# Nanobody design against nucleoside diphosphate kinase B

Target, nucleoside diphosphate kinase B: MAGIQERTFIAIKPDGVQRGLIGDIIKRFEQKGFRLVAMKFVHASEDLLKQHYYELKDRPFYPDLVKYMNSGPVVAMEHHPWQ

Starting nanobody, numbered sequentially along the chain: QVQLVESGGGLVQAGGSLRLSCAASGRTSSIYVMGWFRQAPGKEREIVGAINDDLGLEYYADSVRGRVTISRDYAQNTVYLQMNSLKPEDTAVYYCAAGTDRGLPIGFGESDYDYWGQGTQVTVSS

Predicted complex (target, then binder):
Amino acid sequence: MAGIQERTFIAIKPDGVQRGLIGDIIKRFEQKGFRLVAMKFVHASEDLLKQHYYELKDRPFYPDLVKYMNSGPVVAMEHHPWQ
Amino acid sequence: QVQLVESGGGLVQAGGSLRLSCAASGRTSSIYVMGWFRQAPGKEREIVGAINDDLGLEYYADSVRGRVTISRDYAQNTVYLQMNSLKPEDTAVYYCAAGTDRGLPIGFGESDYDYWGQGTQVTVSS
Repeated sequence: MAGIQERTFIAIKPDGVQRGLIGDIIKRFEQKGFRLVAMKFVHASEDLLKQHYYELKDRPFYPDLVKYMNSGPVVAMEHHPWQ
Repeated sequence: QVQLVESGGGLVQAGGSLRLSCAASGRTSSIYVMGWFRQAPGKEREIVGAINDDLGLEYYADSVRGRVTISRDYAQNTVYLQMNSLKPEDTAVYYCAAGTDRGLPIGFGESDYDYWGQGTQVTVSS
């Protein structure tokens, strides 16, 4: 996962995906002069989420965070300005 | 019309944790995007992360991704920045910012935000 760690991206959390907002979000960024350069649609496994949030594992909210992010697919996107 | 006040900064050991708070008051219903920025001495202010709960969006800078979480308490009109595994390079003044442009899902730069807090100092010692 070196490439993901070296780049910044916007995440659409499961509630945004389940509400059908992906297309609207992409449209709004394009209207503001950004272009979509990368996109990944994934239902993250519990194991992946535990590794991703490893630095937060001792926080009280951690179990709820993992449960929420595992509750459905997420979209990870990278946008760059045209200039 | 919107006032933002940060709190929770302080001195913390490397590897430690800190939660910053940003209390919002005034016309808080106009807030669409909430962001956190930081400025280290002699450096430009840079984004740490941002959320847009209306669209279910989040963004975190690569330097902090996996170590921080932004969350919002609508009942108290407060936004939090939870920071874990702190490093000396995280030493900075941290600012919360609010954007009101409903056409902008996430702001990446200072000019994308209309209201700013006064900042709170975070110092990470080895």

All structures and binding changes described here are computational predictions, not experimental observations.

Trial 1. With methionine in place of the binder's Leu55, predicted affinity stays about the same. In CDR2, leucine rests against the target's Ile25, while methionine also reaches Leu21, Asp24 and Arg28 of the target. The longer, more flexible side chain covers more surface for no clear gain, so the starting design is kept.

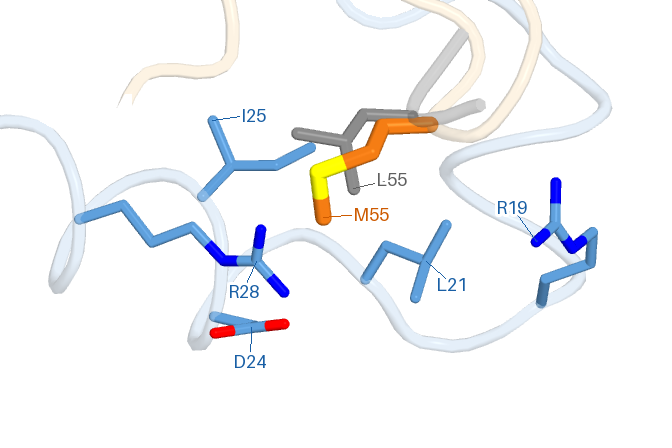
Methionine (orange) in place of Leu55 (gray), with target residues including Leu21, Asp24, Ile25 and Arg28 in blue. These views use one predicted model apiece and draw its polar contacts as dashes; some don't hold up in repeat predictions, and the text doesn't count them.

Trial 2. Valine in place of the binder's Leu55, proline in place of Gly56 and tyrosine in place of Asp101 are predicted to diminish binding greatly. Beforehand, Leu55 touches target Ile25, Gly56 shares a backbone hydrogen bond with target Lys13, and Asp101 forms a salt bridge with target Lys32. Proline restricts the backbone and tyrosine removes a charge, but the variant cannot be placed reliably, and no single mutation can be blamed.

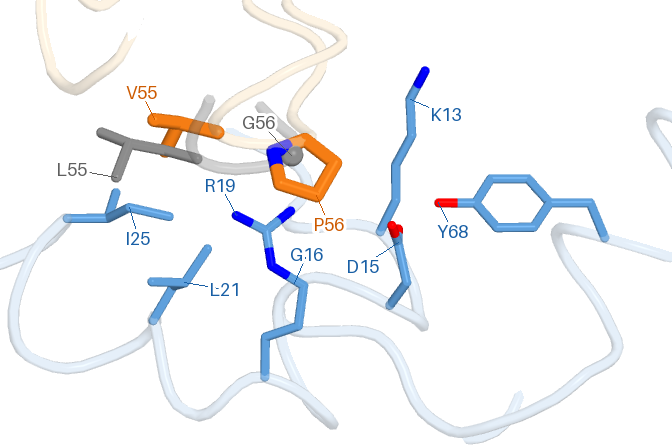
Proline in place of Gly56 and valine in place of Leu55, near target Lys13, Arg19 and Ile25.

Trial 3. The binder takes aspartate in place of Leu57, arginine in place of Gly103 and valine in place of Ile106, and predicted affinity falls steeply. Leu57 ordinarily lies against target Ile12 and Ile25, Ile106 meets target Phe29, and Gly103 grazes target Arg28 and Lys32. The new contacts are uncertain. An acid in a hydrophobic patch and an arginine beside positive charges are both plausible costs.

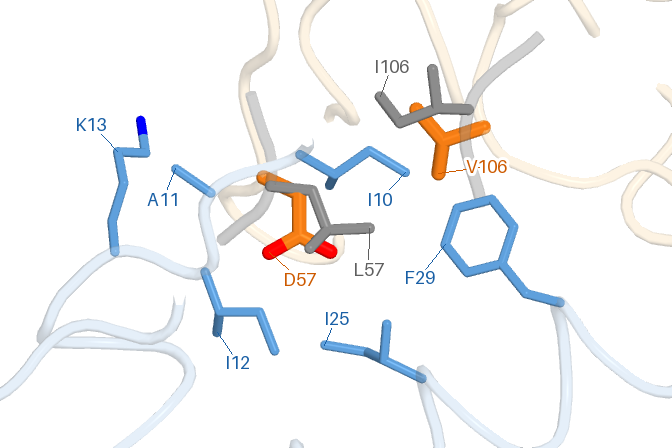
Aspartate in place of Leu57 and valine in place of Ile106, overlaid on the earlier pose beside target Ile12, Ile25 and Phe29.

Trial 4. A binder with leucine in place of Tyr32, tyrosine in place of Leu55 and threonine in place of Arg102 is predicted to bind far worse. In the starting design, Tyr32 and the backbone of Arg102 hydrogen-bond to target Arg28, while Leu55 covers target Ile25. All three mutations thus affect the same helical stretch, and without a dependable structure their effects cannot be traced.

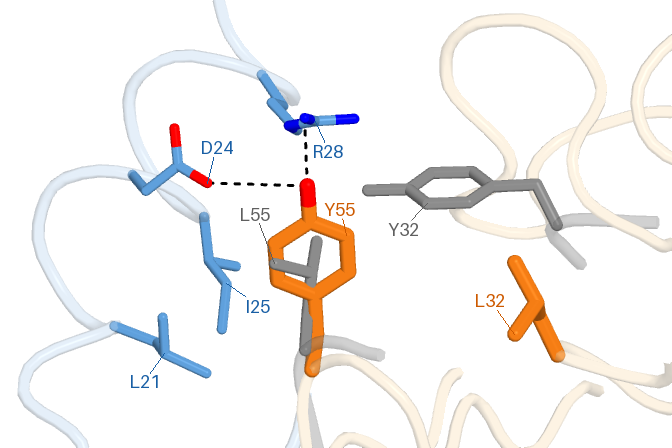
Tyrosine in place of Leu55 and leucine in place of Tyr32, with target Leu21, Asp24, Ile25 and Arg28.

Trial 5. Histidine in place of the binder's Tyr32, in CDR1, is expected to reduce affinity sharply. Tyrosine hydrogen-bonds to target Arg28, and the variant has no well-defined binding position. Histidine, like the leucine of trial 4, is shorter and lacks the hydroxyl, which suggests that the starting design relies on the reach or shape of tyrosine here.

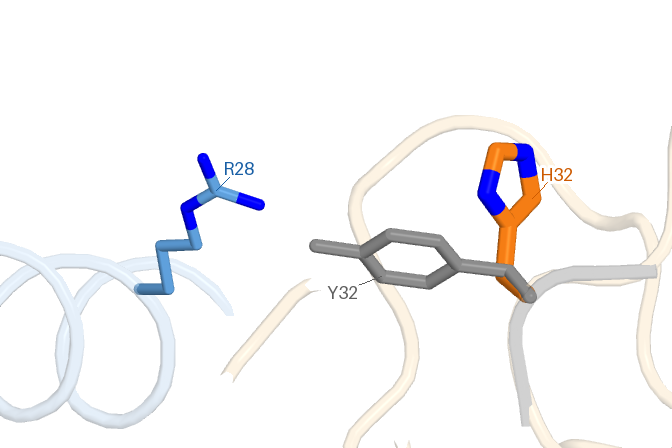
Histidine in place of Tyr32, overlaid on the earlier pose next to target Arg28.

Trial 6. With tyrosine in place of Asp53, asparagine in place of Asp54 and tyrosine in place of Leu55, all in the binder's CDR2, predicted affinity falls a long way. Asp53 originally skirts target Lys13, Asp15 and Arg19, the Asp54 backbone hydrogen-bonds to that arginine, and Leu55 meets target Ile25. Removing acids near basic residues while adding bulky rings may be the problem, though the variant's arrangement is unresolved.

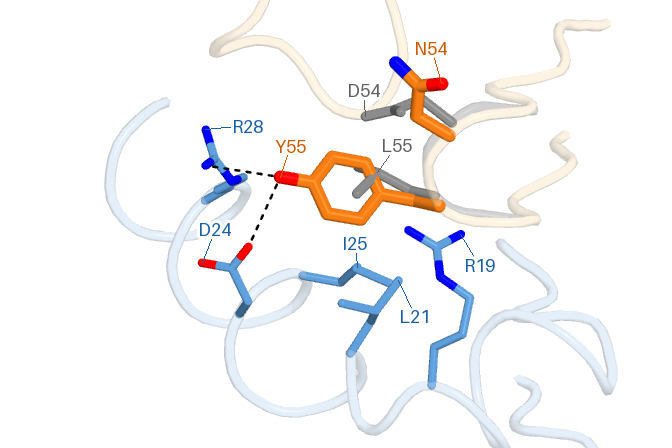
Tyrosine in place of Leu55 and asparagine in place of Asp54, near target Arg19, Leu21 and Ile25.

Trial 7. Tyrosine in place of the binder's Asp101, on its own, is predicted to diminish binding severely. This CDR3 aspartate pairs with target Lys32, and a neutral ring cannot replace that salt bridge. No reliable complex emerges, so either the lost charge or the added bulk could be responsible. This mutation may also account for much of the loss in trial 2.

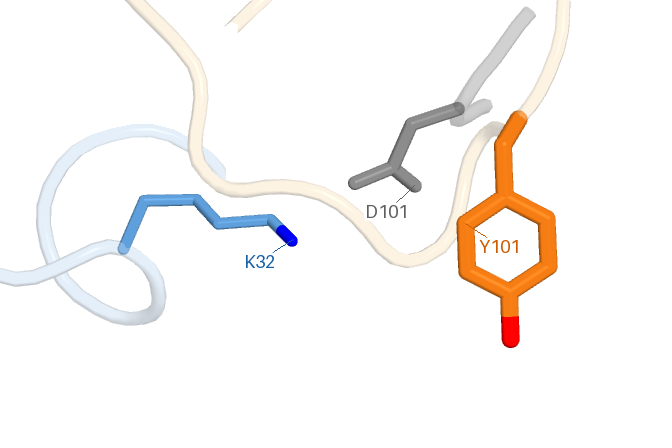
Tyrosine in place of Asp101, superimposed on the earlier pose beside target Lys32.

Trial 8. Glutamine in place of the binder's Asp53 and tyrosine in place of Gly103 are expected to reduce affinity greatly. Asp53 only brushes target Lys13, Asp15 and Arg19, as Gly103 does target Arg28 and Lys32. Such light contacts do not explain the loss, and the variant's placement is uncertain. The original residues may help their loops hold shape, since glycine in particular allows unusual backbone angles.

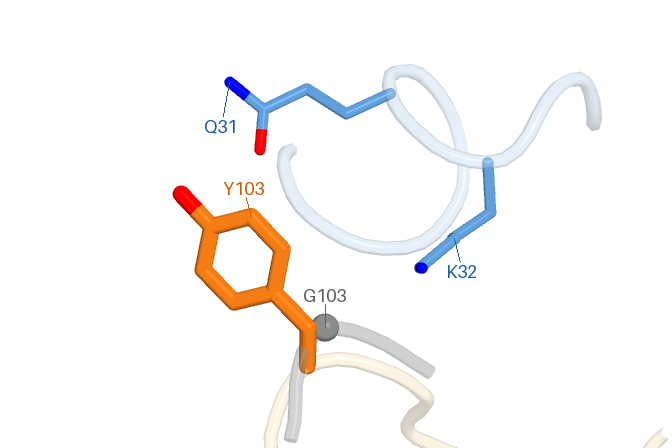
Tyrosine in place of Gly103, with target Gln31 and Lys32.

Trial 9. Given tyrosine in place of Leu55, tryptophan in place of Tyr59 and methionine in place of Leu104, the nanobody is predicted to bind much worse. Leu55 previously sits on target Ile25, Tyr59 on the target strand at Thr8 and Phe9, and Leu104 on target Lys32. No trustworthy new contacts are available. Tyrosine at position 55 again accompanies a large loss, but is never tested alone.

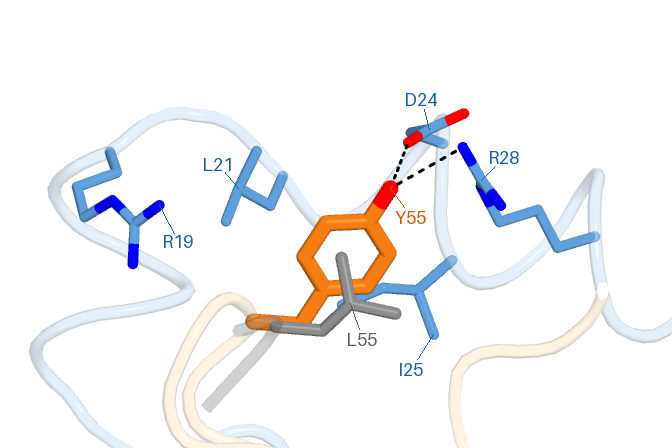
Tyrosine in place of Leu55, among target Arg19, Leu21, Asp24, Ile25 and Arg28.

Trial 10. With phenylalanine in place of the binder's Leu55 and alanine in place of Leu57, predicted affinity falls. Both leucines contact target Ile25, and Leu57 also reaches target Ile12. Alanine probably leaves this hydrophobic patch underfilled in a way that a nearby ring cannot offset, although the modelled complex is too uncertain to confirm it.

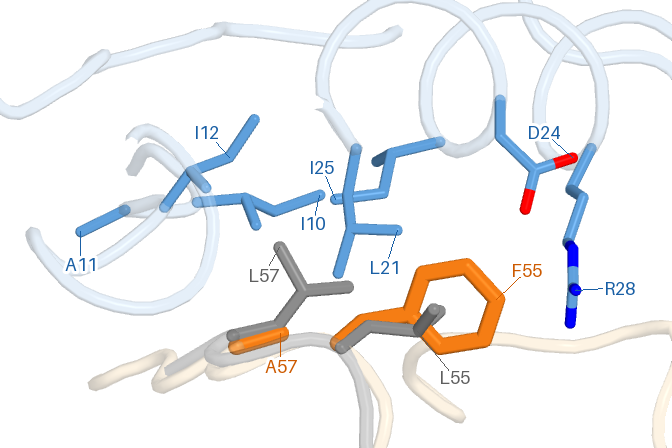
Phenylalanine in place of Leu55 and alanine in place of Leu57, overlaid on the earlier pose near target Ile12, Leu21 and Ile25.

Trial 11. Glutamate in place of Arg102 and leucine in place of Phe108, both in the binder's CDR3, are predicted to boost binding. Position 102 keeps its backbone hydrogen bond to target Arg28, and an acid plausibly suits that basic neighbour better. Phe108 contacts target Ile10, Phe29 and Phe34, whereas the smaller leucine touches target Thr8, and binder Ile106 now reaches target Ile10. Binder Tyr32 loses its hydrogen bond to target Arg28, so that bond seems dispensable here, and binder Arg65 leaves target Phe9. Neither mutation can be credited alone, and both enter the best design so far.

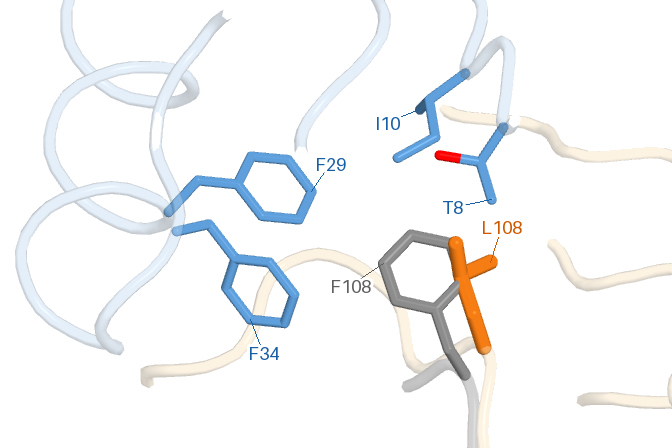
Leucine in place of Phe108, with target Thr8, Ile10, Phe29 and Phe34.

Trial 12. Glutamine in place of the binder's Tyr59, threonine in place of Leu108 and arginine in place of Gly109 are expected to enhance affinity. Tyr59 by now lies against target Thr8 and Ile10; glutamine keeps the latter contact and hydrogen-bonds to the threonine. Thr108 only skims the target, but Arg109 rests on target Phe34, where glycine had no lasting contact. Binder Glu58 gains a salt bridge to target Lys13, and binder Ala61 meets target Glu6, although binder Glu46 brings a like charge near that residue. The gains apparently outweigh any repulsion, and all three mutations are carried forward, their separate shares unknown.

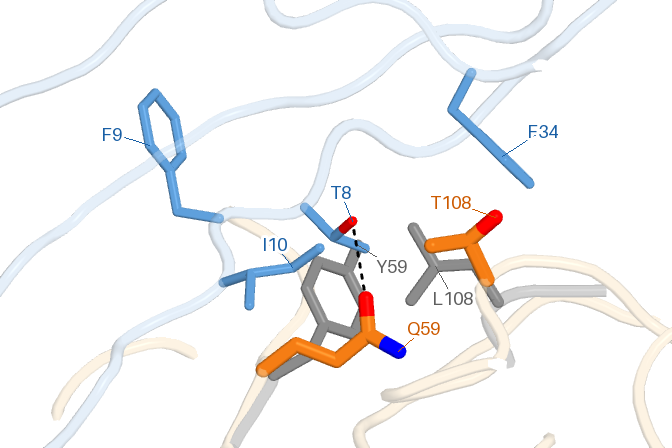
Glutamine in place of Tyr59 and threonine in place of Leu108, with target Thr8, Phe9, Ile10 and Phe34.

Trial 13. When the binder carries tyrosine in place of Asp54, leucine in place of Pro105 and valine in place of Thr108, predicted affinity falls far below that of the best design so far. In that design, the Asp54 backbone bonds to target Arg19, and Pro105 nestles among target Ile25, Arg28 and Phe29. Losing proline's compact, rigid ring could unsettle CDR3, but three simultaneous mutations and an ill-defined complex leave the cause open.

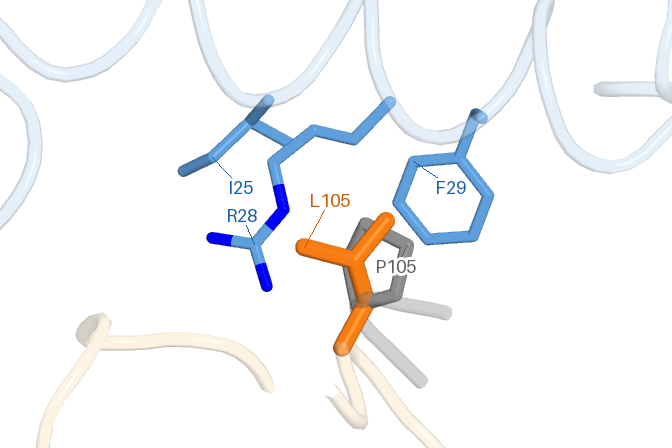
Leucine in place of Pro105, beside target Ile25, Arg28 and Phe29.

Trial 14. Tryptophan in place of the binder's Leu55 and aspartate in place of Leu104 are predicted to diminish binding strongly. Tryptophan spreads beyond target Ile25 to target Leu21, Asp24 and Arg28. Aspartate trades leucine's packing against target Phe29 and Lys32 for a salt bridge to that lysine. The binder shifts, parting its Leu57 from target Ile12 and its Gln59 from target Ile10, and bringing its own Arg19 near target Arg59. New salt bridges, including binder Asp53 with target Lys13, seem unable to repay the lost packing.

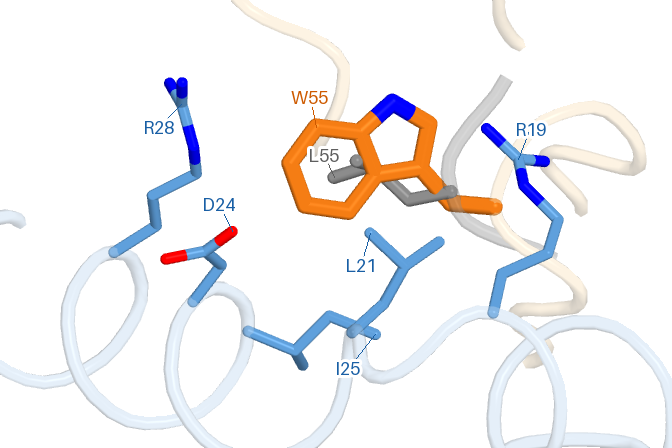
Tryptophan in place of Leu55, near target Leu21, Asp24, Ile25 and Arg28.

Trial 15. With phenylalanine in place of Leu57 and serine in place of Pro105, the nanobody is predicted to bind far worse. The ring adds target Ile10 and Phe29 to leucine's contacts, while serine gives up proline's close fit against target Ile25, Arg28 and Phe29. The binder moves, gaining a backbone hydrogen bond from its Tyr60 to target Phe9 but losing the salt bridge from its Glu58 to target Lys13. Crowding at one position and a gap at the other may both contribute.

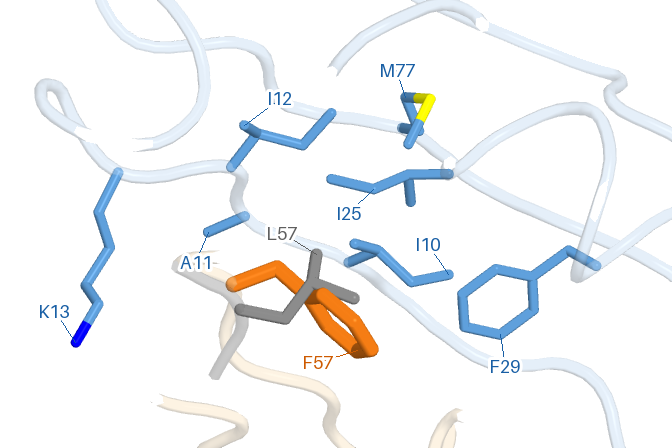
Phenylalanine in place of Leu57, among target Ile10, Ile12, Ile25 and Phe29.

Trial 16. Arginine in place of the binder's Leu55, tyrosine in place of Leu57 and threonine in place of Glu58 are expected to reduce affinity by a wide margin. Between them, the leucines cover target Ile12 and Ile25, while Glu58 pairs its backbone with target Ala11 and its charge with target Lys13. The variant cannot be positioned with confidence. More polar groups on the hydrophobic patch and the missing acid are likely liabilities.

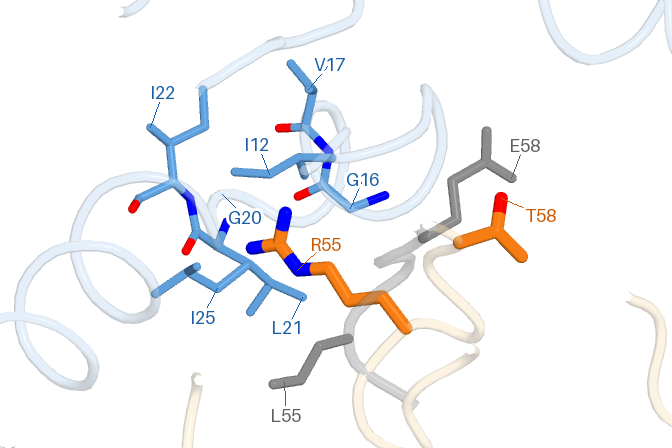
Arginine in place of Leu55 and threonine in place of Glu58, superimposed on the earlier pose with target Ile12, Leu21 and Ile25.

Trial 17. The binder receives tyrosine in place of Leu57 and valine in place of Ile106, and predicted affinity falls sharply. Like phenylalanine, tyrosine extends to target Ile10 and Phe29. Position 106 leaves target Ile10 and lies against target Arg28, Phe29 and Lys32. Despite some gains elsewhere, the framework loosens: binder Arg67 and Asn84 lose contacts with target Glu55, and binder Gln82 with target Arg59. A ring at position 57 may disturb the wider fit, though valine could share the blame.

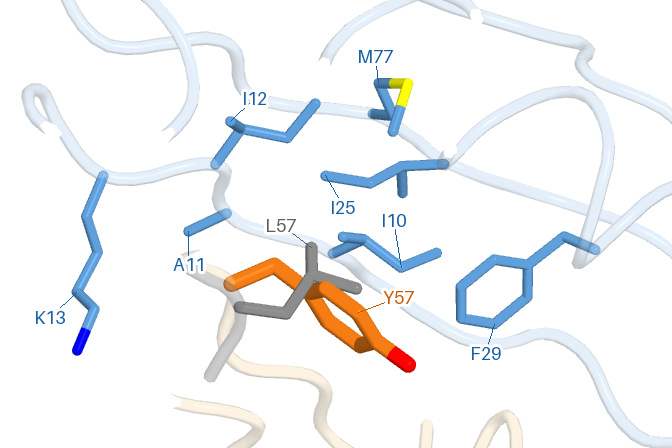
Tyrosine in place of Leu57, among target Ile10, Ile12, Ile25 and Phe29.

Trial 18. Asparagine in place of the binder's Gly56, in CDR2, is predicted to boost binding. The backbone hydrogen bond with target Lys13 survives. The new side chain settles against target Asp15 and Gly16 and hydrogen-bonds to the target's Gly16 backbone and Arg19. A small amide that can both donate and accept hydrogen bonds appears well matched to this polar spot, and the mutation is kept.

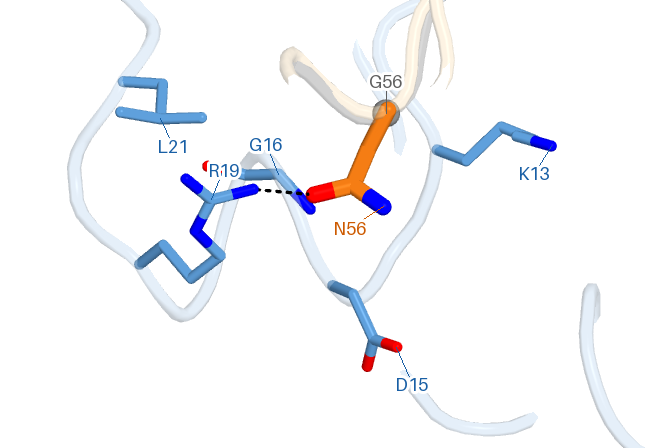
Asparagine in place of Gly56, with target Lys13, Asp15, Gly16 and Arg19.

The best design overall carries Asn56, Gln59, Glu102, Thr108 and Arg109, from trials 11, 12 and 18. It is predicted to bind far better than the starting nanobody, and its interface is modelled with confidence.

Final sequence: QVQLVESGGGLVQAGGSLRLSCAASGRTSSIYVMGWFRQAPGKEREIVGAINDDLNLEQYADSVRGRVTISRDYAQNTVYLQMNSLKPEDTAVYYCAAGTDEGLPIGTRESDYDYWGQGTQVTVSS

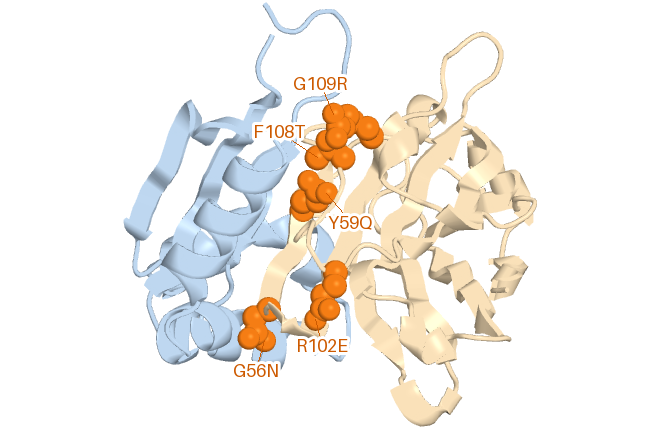
The whole final complex, with the target in pale blue, the binder in pale orange and side chains that differ from the start as orange spheres.

The predictions favor a binder that covers the target's Ile10, Ile12, Ile25 and Phe29 with medium-sized nonpolar side chains, supplied here by Leu55 and Leu57 in CDR2 and Leu104, Pro105 and Ile106 in CDR3. Methionine serves about equally well at position 55.

Around that patch, they favor polar residues and acids facing the target's positive charges: binder Asn56 at target Gly16 and Arg19, Glu58 at target Lys13, Asp101 at target Lys32, and Glu102 near target Arg28. Binder Gln59 and Arg109 lie against target Ile10 and Phe34, respectively, although the glutamine's hydrogen bond to target Thr8 is absent from the final model. The framework contributes too, with binder residues 61 to 63 at target Glu6 and Arg7, and binder Arg67, Gln82, Asn84 and Ser85 along the target stretch from Glu55 to Phe61. Of the retained mutations, only Asn56 has a predicted benefit shown in isolation.

The predictions most directly disfavor tyrosine in place of the binder's Asp101 and histidine in place of its Tyr32, each tested alone in the starting design. Combined mutations also argue, less firmly, against aromatic rings at binder positions 55 and 57, a very small or charged residue at 57, and replacing Asp53, Asp54, Gly103, Leu104 or Pro105. Extra contacts appear to raise predicted affinity only when the existing fit is largely preserved.